# A nanobody against the thioesterase YigI

An arginine stood out among the glutamates on the β-strands of YigI, a medium/long-chain acyl-CoA thioesterase from Pseudomonadota. A nanobody of 121 residues was placed against this face, and a script edited it step by step, always working from the best design so far, called the baseline. All structures and outcomes here were predicted, not measured.

Target sequence: MFDPIKRARDSYARQNFLRFLGTELESLEPGRCTITLAIRPELTQQHGFAHAGVITTLADTAAGYAAYSTMPENASVLTVEFKVNLIKPAMGQALRAEANTIKAGRTLSVVEANVFAIDGGNEALAARMQATMMCLAGKADDPSISQRQETERKN

Starting nanobody: QVQLVESGGGLVQAGGSLRLSCAASGYSISGYGLGWFRQAPGKEREGVAAMIGISGYPLYADSVKGRFTISRDKGKNTVYLQMDSLKPEDTATYYCAARRFSRSLGGFDQWGQGTQVTVSS

Numbering runs sequentially along each chain, without an antibody scheme. The arginine was target R96. Initially, the nanobody's CDR3 loop lay beside it and target E98, CDR2 stretched from target E24 to I118, and the framework met the target's G120–G121 loop.

## Step 1: I54V, S55Y, L59N, R99M

In CDR2, I54 and S55 hydrogen-bonded to target E24, and L59 rested against target Q93, A94 and I118. In CDR3, R99 formed a salt bridge with target E26.

The predicted consequence for complex formation was a large loss. No reliable placement emerged, so the cause was uncertain, although the edits removed both a charge partner and a nonpolar contact.

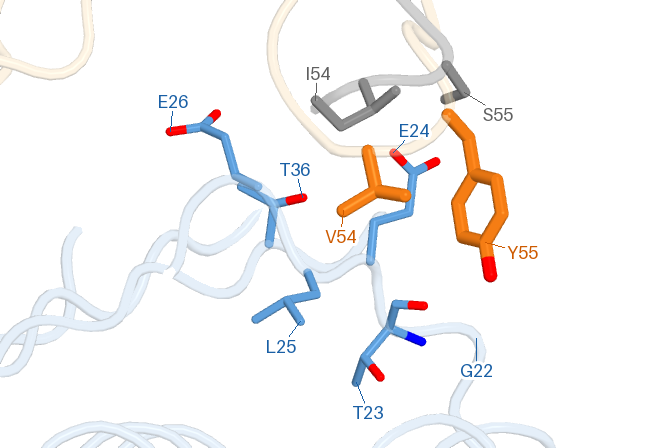
I54V and S55Y overlaid on the earlier pose near target E24 and E26, with old side chains gray, new ones orange and target residues blue. Only one of the repeated predictions is pictured each time, with dashes for its possible hydrogen bonds; the text follows the consensus of the predictions, so the two can differ.

## Step 2: S104Q, L105G

In CDR3, S104 hydrogen-bonded to target R32 and E98, while L105 only grazed E98.

Predicted binding improved, and this variant became the baseline. Q104 lay against target R32 and E98 and hydrogen-bonded to T34 and the backbone of C33 and A99. The G105 backbone bonded to target E98, though binder S102 lost its bond to target E29. Glutamine's reach and glycine's flexibility probably suited these strands, but their contributions could not be separated.

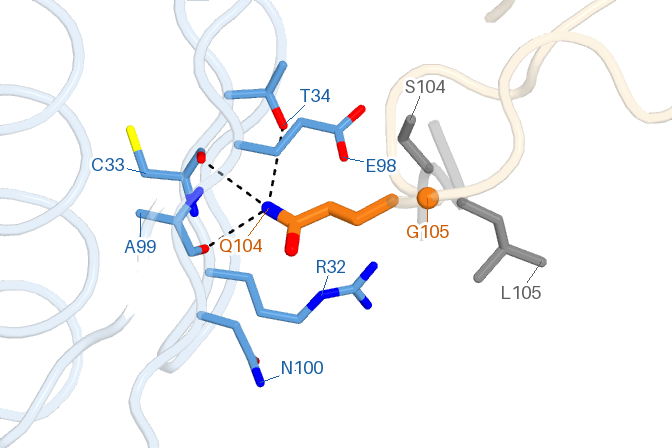
S104Q and L105G beside target R32, C33, T34, E98 and A99.

## Step 3: G33D, S55R, Y57L

G33 in CDR1 had no lasting contact. In CDR2, S55 hydrogen-bonded to target E24, and Y57 leaned on target A38.

The computed verdict was improved binding, and these edits were carried forward. D33 formed a salt bridge with target R96, R55 formed another with target E24, and L57 kept the A38 contact. Binder R99 also paired with target E123. Matching charges was a plausible explanation for the joint gain.

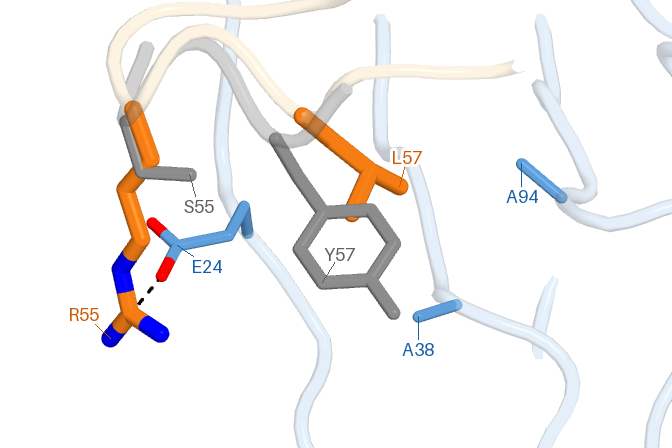
S55R and Y57L near target E24, A38 and A94.

## Step 4: I54V, L59I, G105I

I54 contacted target E26, L59 covered the target patch of Q93, A94 and I118, and the G105 backbone bonded to target E98.

This variant was expected to bind far worse, and it found no dependable pose. Every new residue was β-branched, with bulk close to the backbone, which may have hindered the fit.

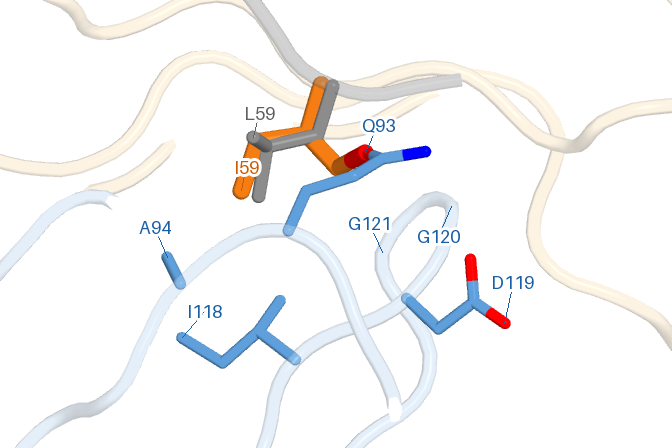
L59I beside target Q93, A94 and I118.

## Step 5: I52F, G53E, L59K, G106N

I52 and L59 both touched target I118. G53 skimmed target E26, and the G106 backbone bonded to target E98.

The modelled effect on complex formation was a large loss, with no trustworthy structure. An acid near target E26 and a lysine on a largely nonpolar patch were both possible liabilities.

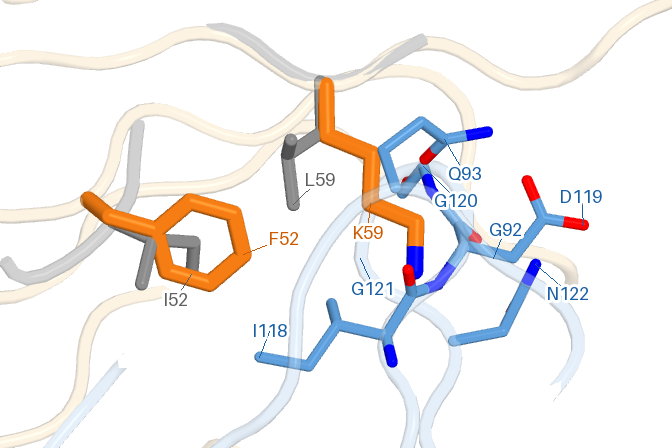
L59K and I52F overlaid on the earlier pose near target Q93 and I118.

## Step 6: L57I, L59Q, R99N, R103L

L57 touched target A38, and L59 sat on the I118 patch. R99 lay along target R96 and paired with E123, while the R103 backbone bonded to target R96.

Predicted binding weakened greatly, and the nanobody's position became uncertain. Giving up a salt bridge while making position 59 polar may have contributed.

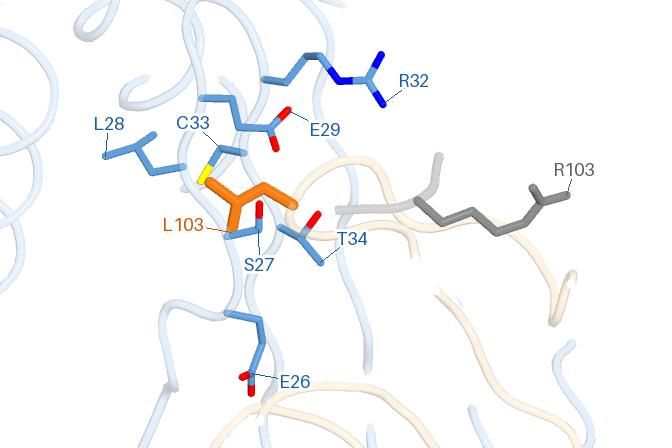
R103L overlaid on the earlier pose near target E29, R32 and T34.

## Step 7: A50V, L59I, S102T

A50 brushed target G120 and G121, L59 met target Q93, A94 and I118, and the S102 backbone bonded to target R32.

The computed verdict was sharply reduced binding. V50 pressed on target G121 and T102 on target E29, but I59 no longer reached target A94. The backbones of binder A49, G106 and G107 lost their bonds to target G120, E98 and E123, respectively. Small changes in shape had apparently disturbed close backbone pairing.

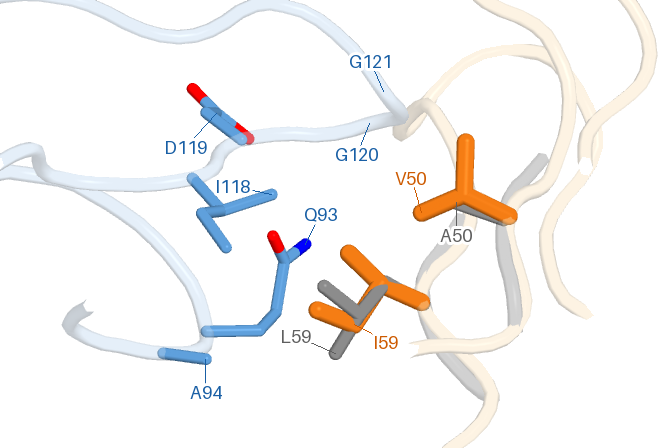
L59I and A50V near target A94, I118, G120 and G121.

## Step 8: D33F, I54T, R103I, G105K

D33 paired with target R96. The backbones of I54, R103 and G105 bonded to target E26, R96 and E98, respectively.

The variant was predicted to bind much more weakly and had no credible placement. Phenylalanine could not replace the D33 salt bridge, although any of the edits might have mattered.

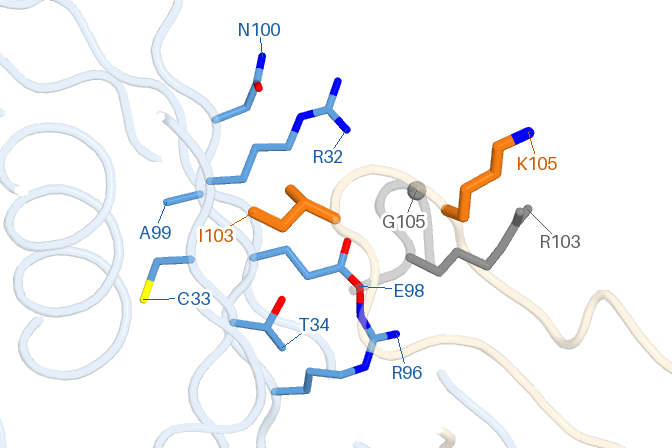
R103I and G105K near target R32, R96 and E98.

## Step 9: I54L, R55A, F101L

I54 and the CDR3 residue F101 both lay against target E26, and R55 paired with target E24.

The predicted result for complex formation was a loss. L54 kept only its backbone bond, A55 made no lasting contact, and L101 scarcely reached the target. The bridge from binder D33 to target R96 also disappeared. Thinner coverage of the target's E24–E26 strand was a likely cause.

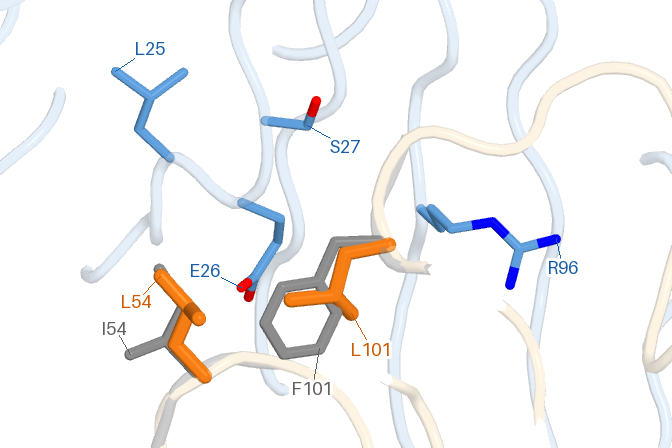
F101L and I54L beside target L25, E26, S27 and R96.

## Step 10: D33N, G53Y, G106H, G107D

D33 paired with target R96, and G53 grazed target E26. The backbones of G106 and G107 bonded to target E98 and E123, respectively.

Modelled binding fell far below the baseline, leaving no convincing pose. The edits neutralized the partner of target R96, added bulk at glycines and put an acid near target E123, all plausible costs.

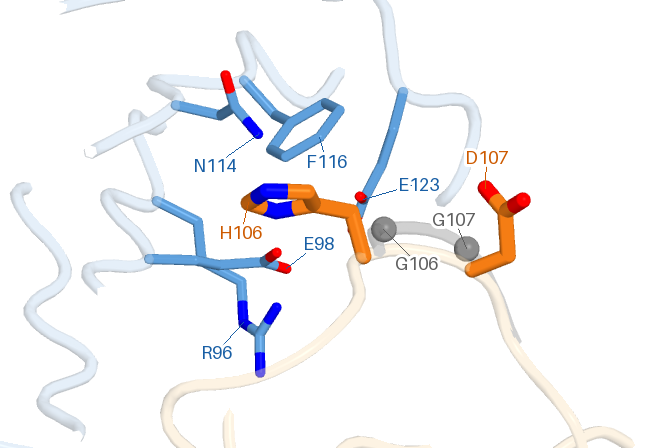
G106H and G107D overlaid on the earlier pose near target R96, E98 and E123.

## Step 11: I54K, R100H, R103Y, D109N

I54 contacted target E26. In CDR3, R100 brushed target R96, the R103 backbone bonded to that same arginine, and D109 had no steady partner.

The computed verdict was improved binding, making this the new baseline. K54 kept the target E26 contacts and added a hydrogen bond to the backbone of target L25, despite approaching the positive R9. The other edited positions kept their previous roles. Lysine's long stem and polar tip may have helped, as might less positive charge near target R96, but neither was tested alone.

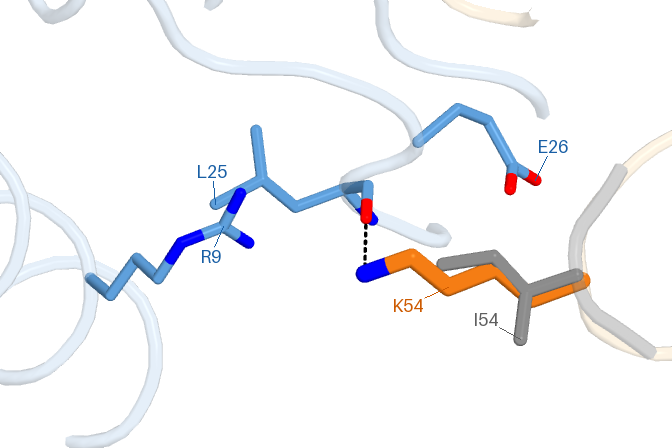
I54K beside target R9, L25 and E26.

## Step 12: G53D, S102F, G107K

G53 lay close to target E26, while the backbones of S102 and G107 bonded to target R32 and E123, respectively.

This variant was expected to bind far worse, and its placement was unresolved. Lysine near a glutamate looked complementary, but larger side chains may have obstructed backbone bonds, and D53 risked repelling target E26.

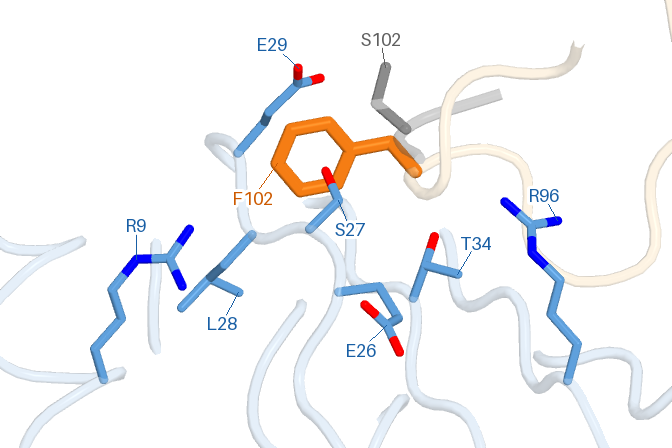
S102F overlaid on the earlier pose near target S27, E29 and T34.

## Step 13: Q104M, F108V

Q104 lay against target R32 and E98 and bonded to the backbone of C33 and A99. F108, also in CDR3, rested on target G121.

The modelled consequence for complex formation was a loss. M104 preserved the packing without the hydrogen bonds, and V108 lost steady contact. The salt bridges to target R96 and E123 vanished, though binder R99 found target E98. The result suggested a role for the glutamine amide, the aromatic ring or both.

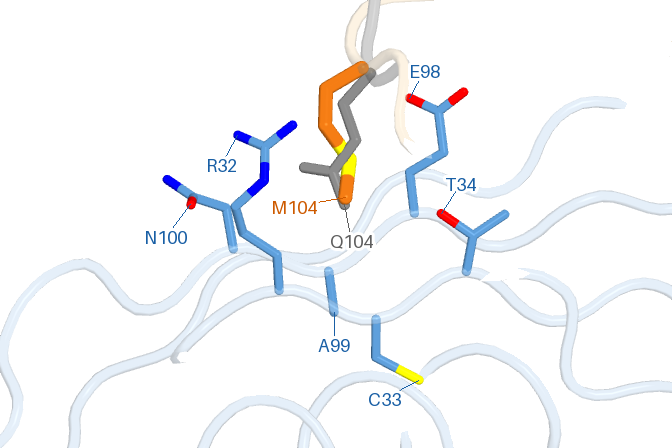
Q104M among target R32, C33, E98 and A99.

## Step 14: D33E, G53R

D33 paired with target R96, while G53 made only glancing contact with target E26.

Predicted binding weakened relative to the baseline. Yet R53 formed salt bridges with target E24 and E26 and hydrogen bonds to G22 and T36. E33 kept its bridge but approached the like charge of target E123. Binder K54, L59 and R99 lost contacts with target L25, A94 and E123, respectively. These disturbances may have outweighed the attractive new contacts.

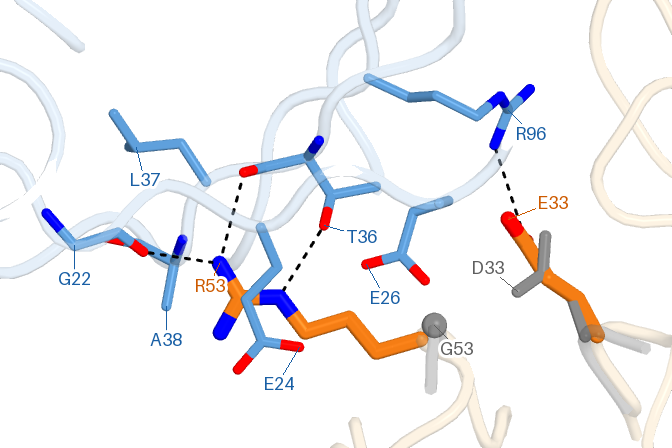
G53R and D33E near target E24, E26, T36 and R96.

## Step 15: D33E, R55L, L57F, G105A

D33 paired with target R96, and R55 now lay against target E24 without a salt bridge. L57 touched target A38, and the G105 backbone bonded to target E98.

The predicted verdict was greatly reduced binding, with no reliable complex. Leucine offered target E24 no polar partner, but the contacts did not identify a cause.

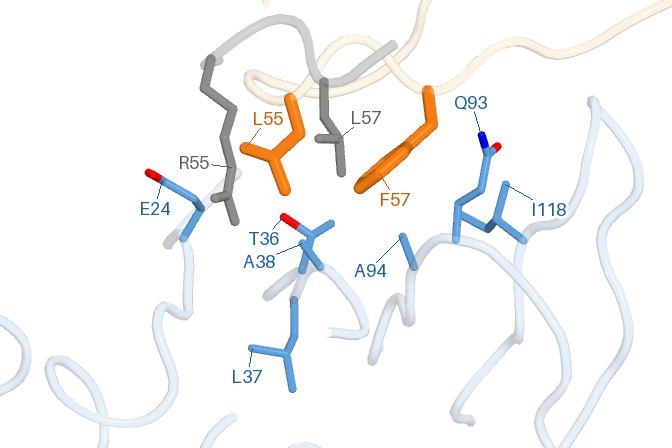
R55L and L57F near target E24, T36 and A38.

## Step 16: G53A, Y103F, G107Q

G53 skimmed target E26, and the backbones of Y103 and G107 bonded to target R96 and E123, respectively.

The variant was predicted to bind less well. A53 touched target T36 and F103 kept its backbone bond, but Q107 merely brushed target E123. Binder I52 also lost contact with target I118. The glycines may have allowed a closer approach than their replacements did.

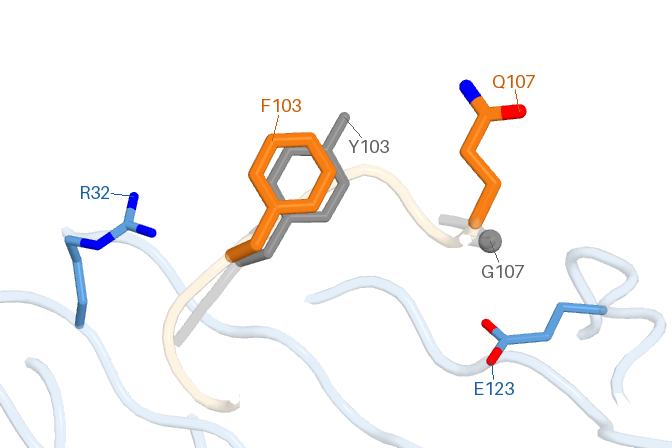
Y103F and G107Q near target R32 and E123.

## Step 17: I52N, R55F, L57M

The CDR2 residues I52, R55 and L57 rested against target I118, E24 and A38, respectively.

The computed effect on complex formation was a large loss, and no pose was dependable. Placing a polar group by an isoleucine and a nonpolar ring by a glutamate probably mismatched both surfaces.

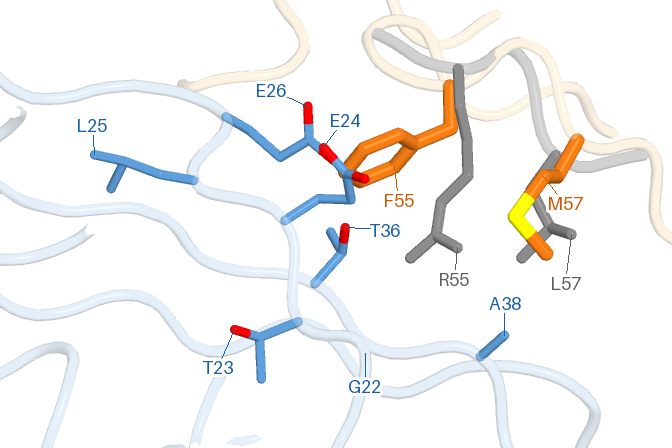
R55F and L57M overlaid on the earlier pose near target E24, T36 and A38.

## Step 18: G53R, R55K, F101D

G53 grazed target E26, and R55 lay along target E24. F101 covered target E26 while its backbone bonded to T34 and R96.

Predicted binding dropped far below the baseline, without a credible placement. Because R53 had been accommodated in step 14, suspicion fell on its new companions, especially an aspartate replacing the ring beside target E26.

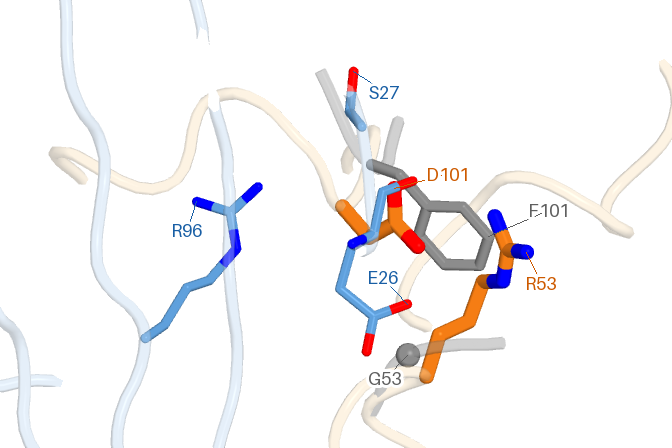
F101D and G53R overlaid on the earlier pose near target E26, S27 and R96.

## The resulting design

The best design came from step 11 and carried G33D, I54K, S55R, Y57L, R100H, R103Y, S104Q, L105G and D109N. It was predicted to bind far better than the starting nanobody, with a confidently modelled interface.

Final sequence: QVQLVESGGGLVQAGGSLRLSCAASGYSISGYDLGWFRQAPGKEREGVAAMIGKRGLPLYADSVKGRFTISRDKGKNTVYLQMDSLKPEDTATYYCAARHFSYQGGGFNQWGQGTQVTVSS

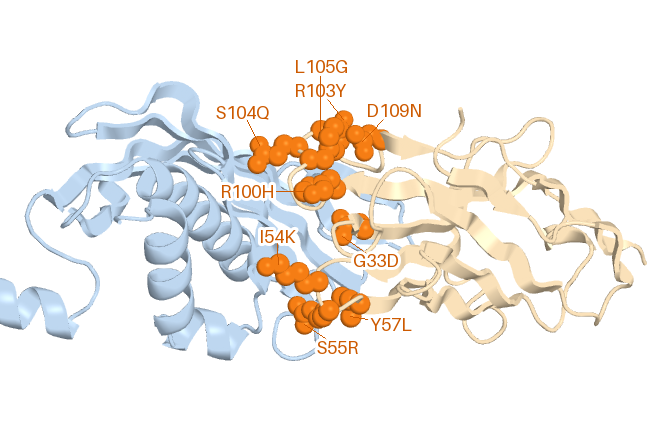
The final complex, with the target pale blue, the nanobody pale orange and side chains that differ from the start as orange spheres.

## What the target wants

Because edits came in groups, individual preferences remained inferences. The predictions favored a CDR3 whose backbone bonded closely to the target, with serine at 102 and glycines at 105–107. Glutamine at 104 reached the target backbone at C33 and A99, while phenylalanines at 101 and 108 covered target E26 and G121.

They also favored matched polar groups: aspartate at 33 for target R96, arginine at 99 for target E123, and long basic side chains, K54 and R55, along the target's E24–E26 strand. Nonpolar I52, L57 and L59 suited target I118, A38 and A94, and the framework backbone at 47–49 secured the target's G120–N122 segment.

The changes to avoid, on these predictions, were replacing L59, even with isoleucine, adding side chains at G53 or G105–G107, and placing acids beside the target's glutamates. Extra contacts were not favored when they came at the expense of the existing backbone fit.